User: Which surface does this nanobody cover on its target, the NIF system FeS cluster assembly NifU N-terminal domain-containing protein from the Patescibacteria group?

Target: MRGFYGEVILDHYRFPRNRGKIARADFHAEEENDFCGDMVEVSGIVKKGKIKEIKFRGKGCVISQAAASLLTCYAAKKSAAQIKKMGAEDMQKLLGINLSLTRLKCAELSLVTLKKALALKK

Starting nanobody: QVKLEESGGGLVQAGGSLRLSCAASERTLSKYNMAWFRQAPGAEREFVAVIRKIADIPYYADSVKGRFTISRDNAKVTVYLQMNNLKREDTAVYFCAVSSSYNGIRSESKYTYWGQGTQVTVSS

Structure prediction before any mutation:
């Protein structure tokens, strides 16, 4: 599987990890990216200052959905401060490819959503 | 420079289980993807499983999905391959290897340091 997106991206698109929604979550948000037509919803539980459980739902392009899957894997056991430090370069490392400026919006949608969710946490 | 030492290989009956271990030098584990490859007699070395450096995400060859589990010790110096429901086709020398790449994690050519291998033999 050596297509345009690479093996990691296609794996996470076809077999997303942490897909779902957490009822009574400690943090929750959703965002839409008008450029890609993508939407990502993130929900999760925080314990002892770190993300204990996190899930996502969404629709959209291969990049945005694979990125959400990868991000939820990465974010487990991270603090809000650690997530706040992340940017586009981190999302490209998770995806394992460099992206055009246009595709970067797709790659970052889940991260923007997670940052929003953690900033709104009660 | 990373030193890798595999252990846990041996002879096991079909349907049985083995747990392979790969110990690495302390200064390097968090910076590497750690993978298992295997080579059966007369065959090319093939990918088995990897745990990625960036997010500890495991990936598996289709032939071992659901039967093998790769994991990394929280102390960060050892990677394990739990092999359940072993089949004759799993007979091979198993190698531990590390890569610093963010892509091509199944590609043998991306792996810079290799162990000497441990033999796994599955009998009927």

Expert: A largely helical patch, where the nanobody's CDR2 and CDR3 meet target residues Glu7, Val8, Asp11, His12, Cys73, Tyr74, Lys93, Leu94 and Gly96. Numbering is sequential along each chain. All structures and binding effects here are computed, and experiments might show otherwise.

User: Is K53W, in CDR2, an improvement over the starting design?

Expert: No, it's predicted to be a large step backward. Lys53 has no steady target contact to lose, yet with tryptophan no reliable complex emerges. The contacts don't explain this.

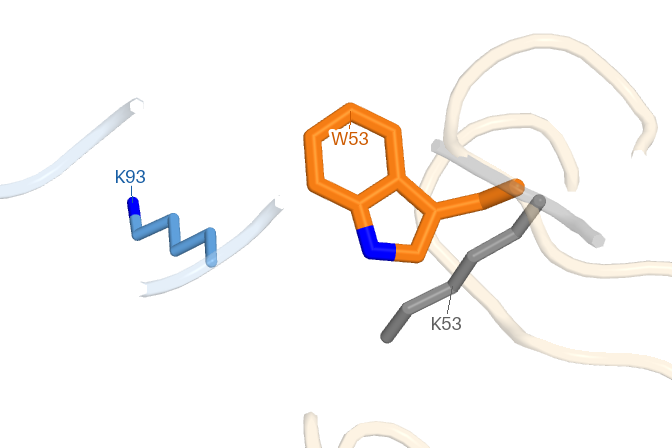
K53W near target Lys93, with the old side chain gray, the new one orange and target residues blue. Only one of the repeated predictions is pictured each time, with dashes for its possible hydrogen bonds; the discussion ignores those that don't recur across predictions.

User: Would R52K bind less well?

Expert: Yes, far less well in the prediction. CDR2's Arg52 rests against target Val8 and hydrogen-bonds to the backbone of Lys93 and Leu94. With lysine, the binding pose is uncertain. The charge is unchanged, so arginine's reach and multiple hydrogen-bond donors probably matter.

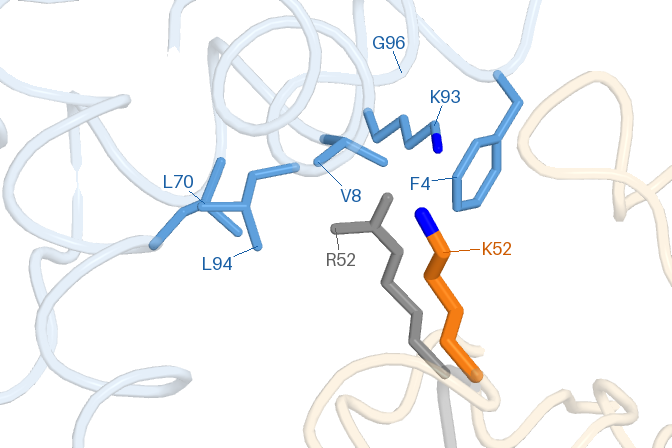
R52K beside target Val8, Lys93 and Leu94.

User: Summarise what S100R does to binding.

Expert: Predicted binding is essentially unaltered. Neither serine nor arginine at this CDR3 position touches the target consistently, so the starting design remains the current lead.

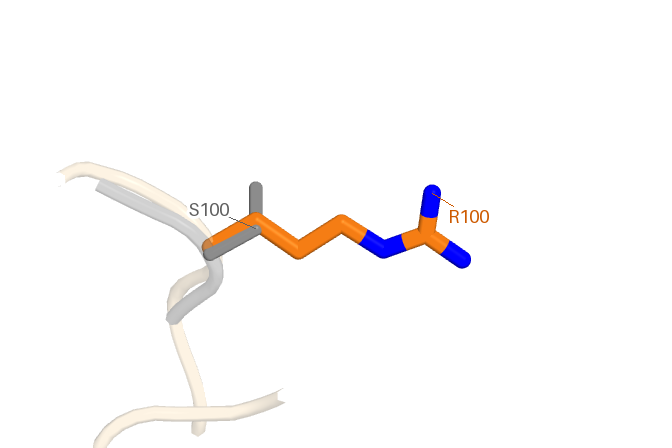
S100R, with no target residue close enough to show.

User: Do Y59T, Y102F and R106Q together improve on the current lead?

Expert: No, they're a large predicted setback, leaving no dependable pose. CDR2's Tyr59 lies against target Val8, Asp11 and His12, hydrogen-bonding to the histidine. In CDR3, Tyr102 contacts Lys93 and Arg106 contacts Glu7. Losing a ring, a hydroxyl or a charge could each hurt, but the effects can't be separated.

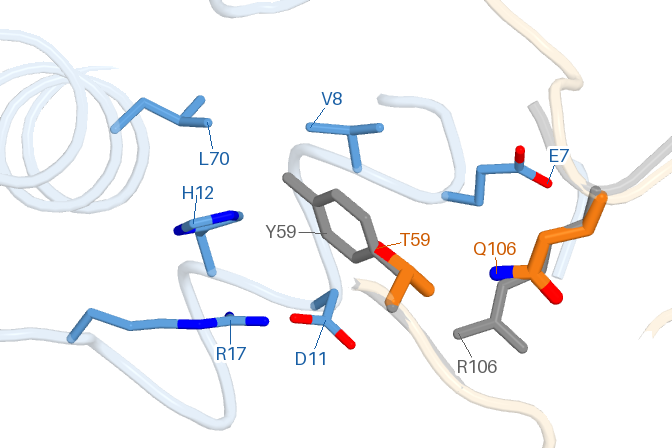
Y59T and R106Q overlaid on the earlier pose, near target Glu7, Val8, Asp11 and His12.

User: Would I57R with Y59F and Y102H weaken binding?

Expert: Yes, greatly, according to the prediction, and the nanobody can't be placed reliably. Arginine puts a charge where CDR2's Ile57 meets target His12 and Cys73, phenylalanine lacks the hydroxyl for bonding to His12, and histidine offers Lys93 a smaller ring. Any could be responsible.

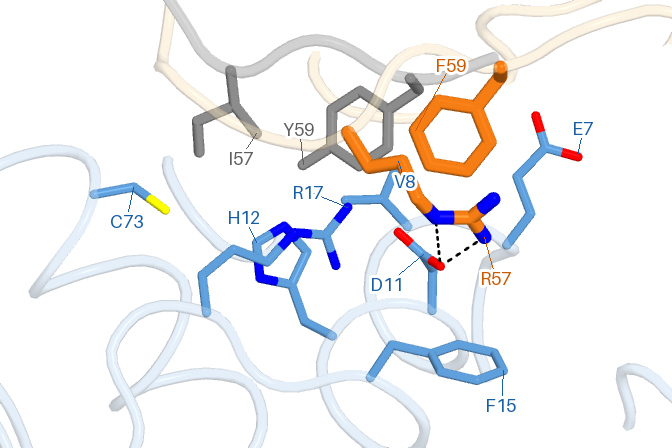
Y59F and I57R near target Asp11, His12 and Cys73.

User: What is the binding consequence of A55L?

Expert: Sharply reduced predicted binding. CDR2's Ala55 sits against target Tyr74, and leucine yields no trustworthy pose. There may be too little room for the larger side chain.

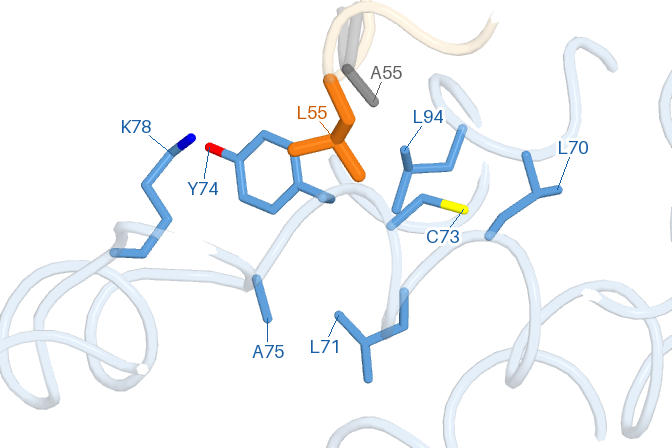
A55L overlaid on the earlier pose, near target Leu70, Tyr74 and Leu94.

User: Is K53W with Y102P and R106Y an improvement?

Expert: Yes, a predicted improvement, and it becomes the current lead. Pro102 contacts target Gly96, where tyrosine contacted Lys93. Tyr106 keeps arginine's contact with Glu7, adds a hydrogen bond to it from its own backbone, and bonds to Asp11. The nanobody's Asn103 gains contact with Gly6 and backbone-to-backbone bonds with Glu7 and Val8, though its Ile54 loses Tyr74 and its Tyr59 loses Val8.

A better-seated CDR3 may explain the gain, but no single mutation can be credited. Trp53 has no steady contact, and its effect evidently depends on context.

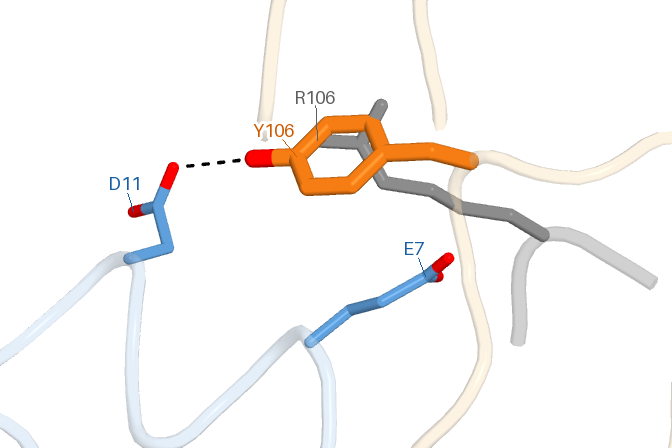
R106Y beside target Glu7 and Asp11.

User: Would A55G bind less well than this current lead?

Expert: No, it's expected to bind better, and is carried forward. Glycine only grazes target Tyr74, but the nanobody's Ile54 regains that ring and its Asn103 now packs against Val8. Removing the methyl group may let CDR2 settle closer, consistent with leucine's poor showing.

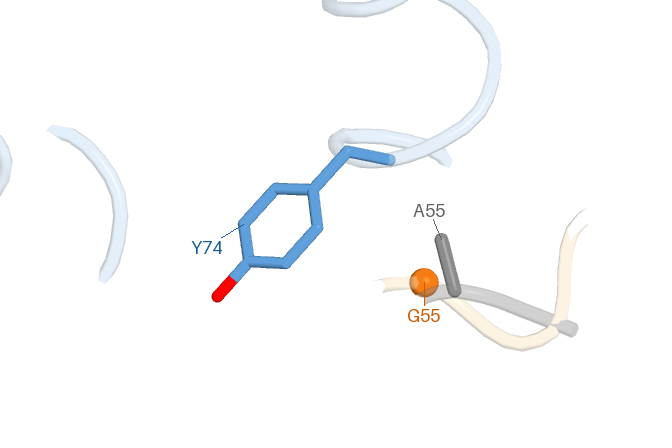
A55G beside target Tyr74.

User: Sum up the effect of I105V.

Expert: Reduced binding is predicted. Valine keeps this CDR3 residue's backbone bond to target Glu7 but loses isoleucine's contact with Val8. The nanobody's Asn103 loses its Val8 packing too, while Ser107 gains a backbone bond to Glu7. Isoleucine's extra carbon seems useful for reaching that nonpolar spot.

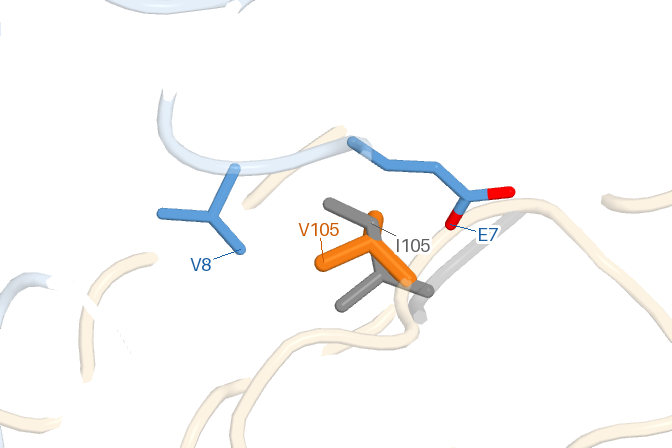
I105V beside target Glu7 and Val8.

User: Does combining R52T, I57L and N103V improve binding?

Expert: No, it's a major step backward in the modelling, with no convincing pose. Threonine is much shorter than Arg52, which reaches the target's Lys93 and Leu94 backbone. Leucine reshapes the side chain touching Cys73, and valine's side chain can't hydrogen-bond as Asn103 does to the Gly96 backbone. Their individual costs are unknown.

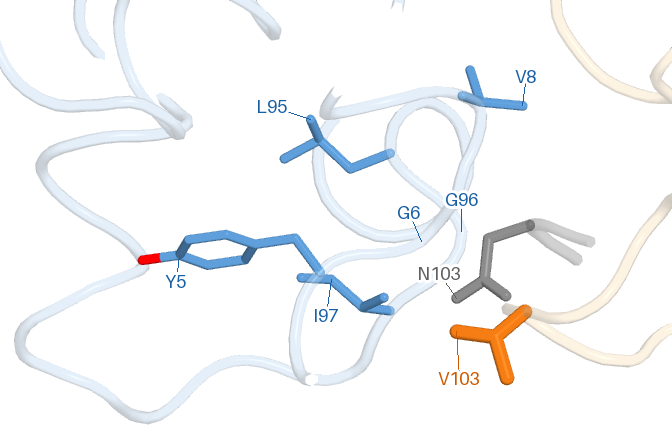
N103V near target Gly6, Val8, Leu95 and Gly96.

User: Would G104V bind less well?

Expert: No, better by prediction, so it becomes the current lead. Glycine here in CDR3 just brushes target Glu7, and valine brushes Glu7 and Val8. The larger changes lie elsewhere: the nanobody's Asn103 trades packing against Val8 and Gly96 for hydrogen bonds to the Ile9 and Leu95 backbone. Its Tyr59 regains Val8, and its Arg52 loses the Lys93 bond. Valine may help by restricting the loop's shape.

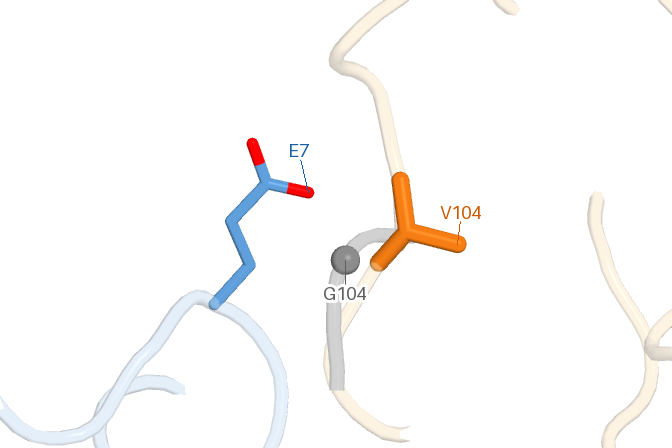
G104V beside target Glu7.

User: And the consequence of I105G?

Expert: Greatly reduced predicted binding, with no reliable placement. In the current lead, Ile105 lies against target Glu7, Val8 and Asp11, and its backbone bonds to Glu7. Glycine removes the side chain and probably loosens the loop, extending the trend seen with valine.

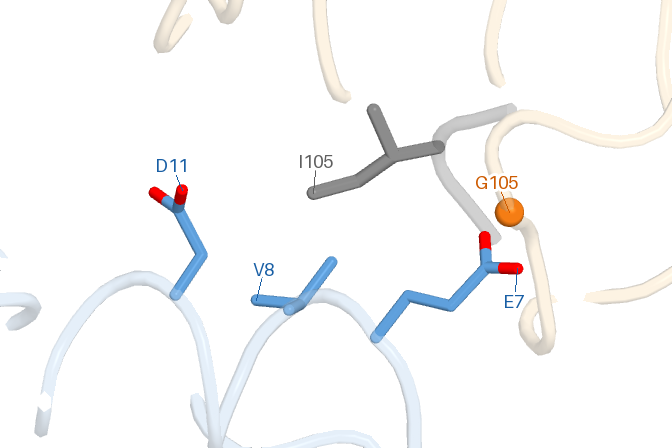
I105G overlaid on the earlier pose, near target Glu7, Val8 and Asp11.

User: Is P102T an improvement?

Expert: No, it's a predicted step backward. Proline nestles against target Gly96, whereas threonine only skims Gly96 and Val8. Proline's ring probably supplies both a closer fit and a stiffer CDR3.

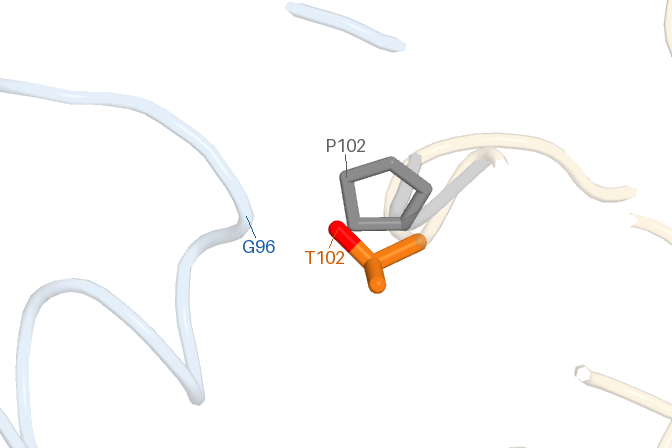
P102T beside target Gly96.

User: Would R52E bind less well?

Expert: Yes, predicted binding is far weaker and the pose uncertain. Arg52 still contacts target Val8 and bonds to the Leu94 backbone. Glutamate is shorter, negative and unable to donate a hydrogen bond to a backbone carbonyl. As with lysine, the loss suggests a need for arginine itself.

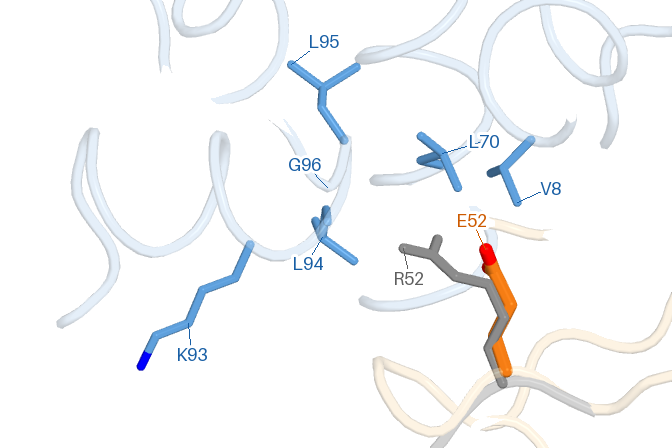
R52E overlaid on the earlier pose, near target Val8, Lys93 and Leu94.

User: How does G55P affect binding?

Expert: It reduces predicted binding. Where glycine grazes target Tyr74, proline presses against Leu70, Tyr74 and Leu94, but the nanobody's Ile54 loses Lys93 and Leu94. Proline seems to gain its contacts by displacing its neighbour.

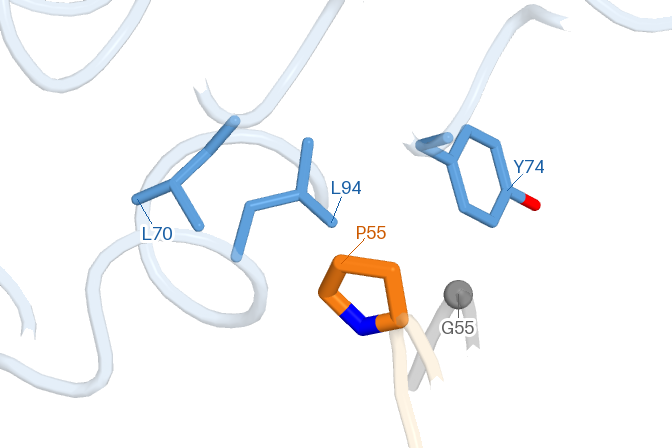
G55P among target Leu70, Tyr74 and Leu94.

User: Which design is best overall?

Expert: The mutant carrying K53W, A55G, Y102P, G104V and R106Y. It has a confidently modelled interface and is predicted to bind far better than the start.

Its sequence: QVKLEESGGGLVQAGGSLRLSCAASERTLSKYNMAWFRQAPGAEREFVAVIRWIGDIPYYADSVKGRFTISRDNAKVTVYLQMNNLKREDTAVYFCAVSSSPNVIYSESKYTYWGQGTQVTVSS

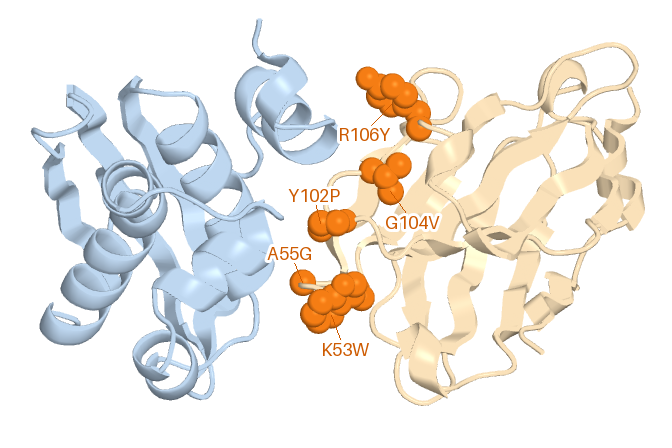
The final complex, with the target pale blue, the nanobody pale orange and changed side chains as orange spheres.

User: So what does this target want from a binder?

Expert: In CDR2, the predictions favor arginine at 52, reaching target Val8 and the Leu94 backbone, and glycine at 55, apparently making room for Ile54 against Tyr74, Lys93 and Leu94. Ile57 covers Cys73 and Tyr59 bonds to His12, though neither is tested alone.

In CDR3, they favor proline at 102 against target Gly96, valine over glycine at 104, and isoleucine at 105 against Glu7, Val8 and Asp11. Asn103 hydrogen-bonds extensively to the target backbone, while the backbone of nanobody residues 105 to 107 holds Glu7. Tyr106 and Trp53 are supported only in combination with Pro102.

The predictions argue against replacing Arg52, even with lysine, adding bulk at 55, shortening Ile105 or exchanging Pro102 for threonine.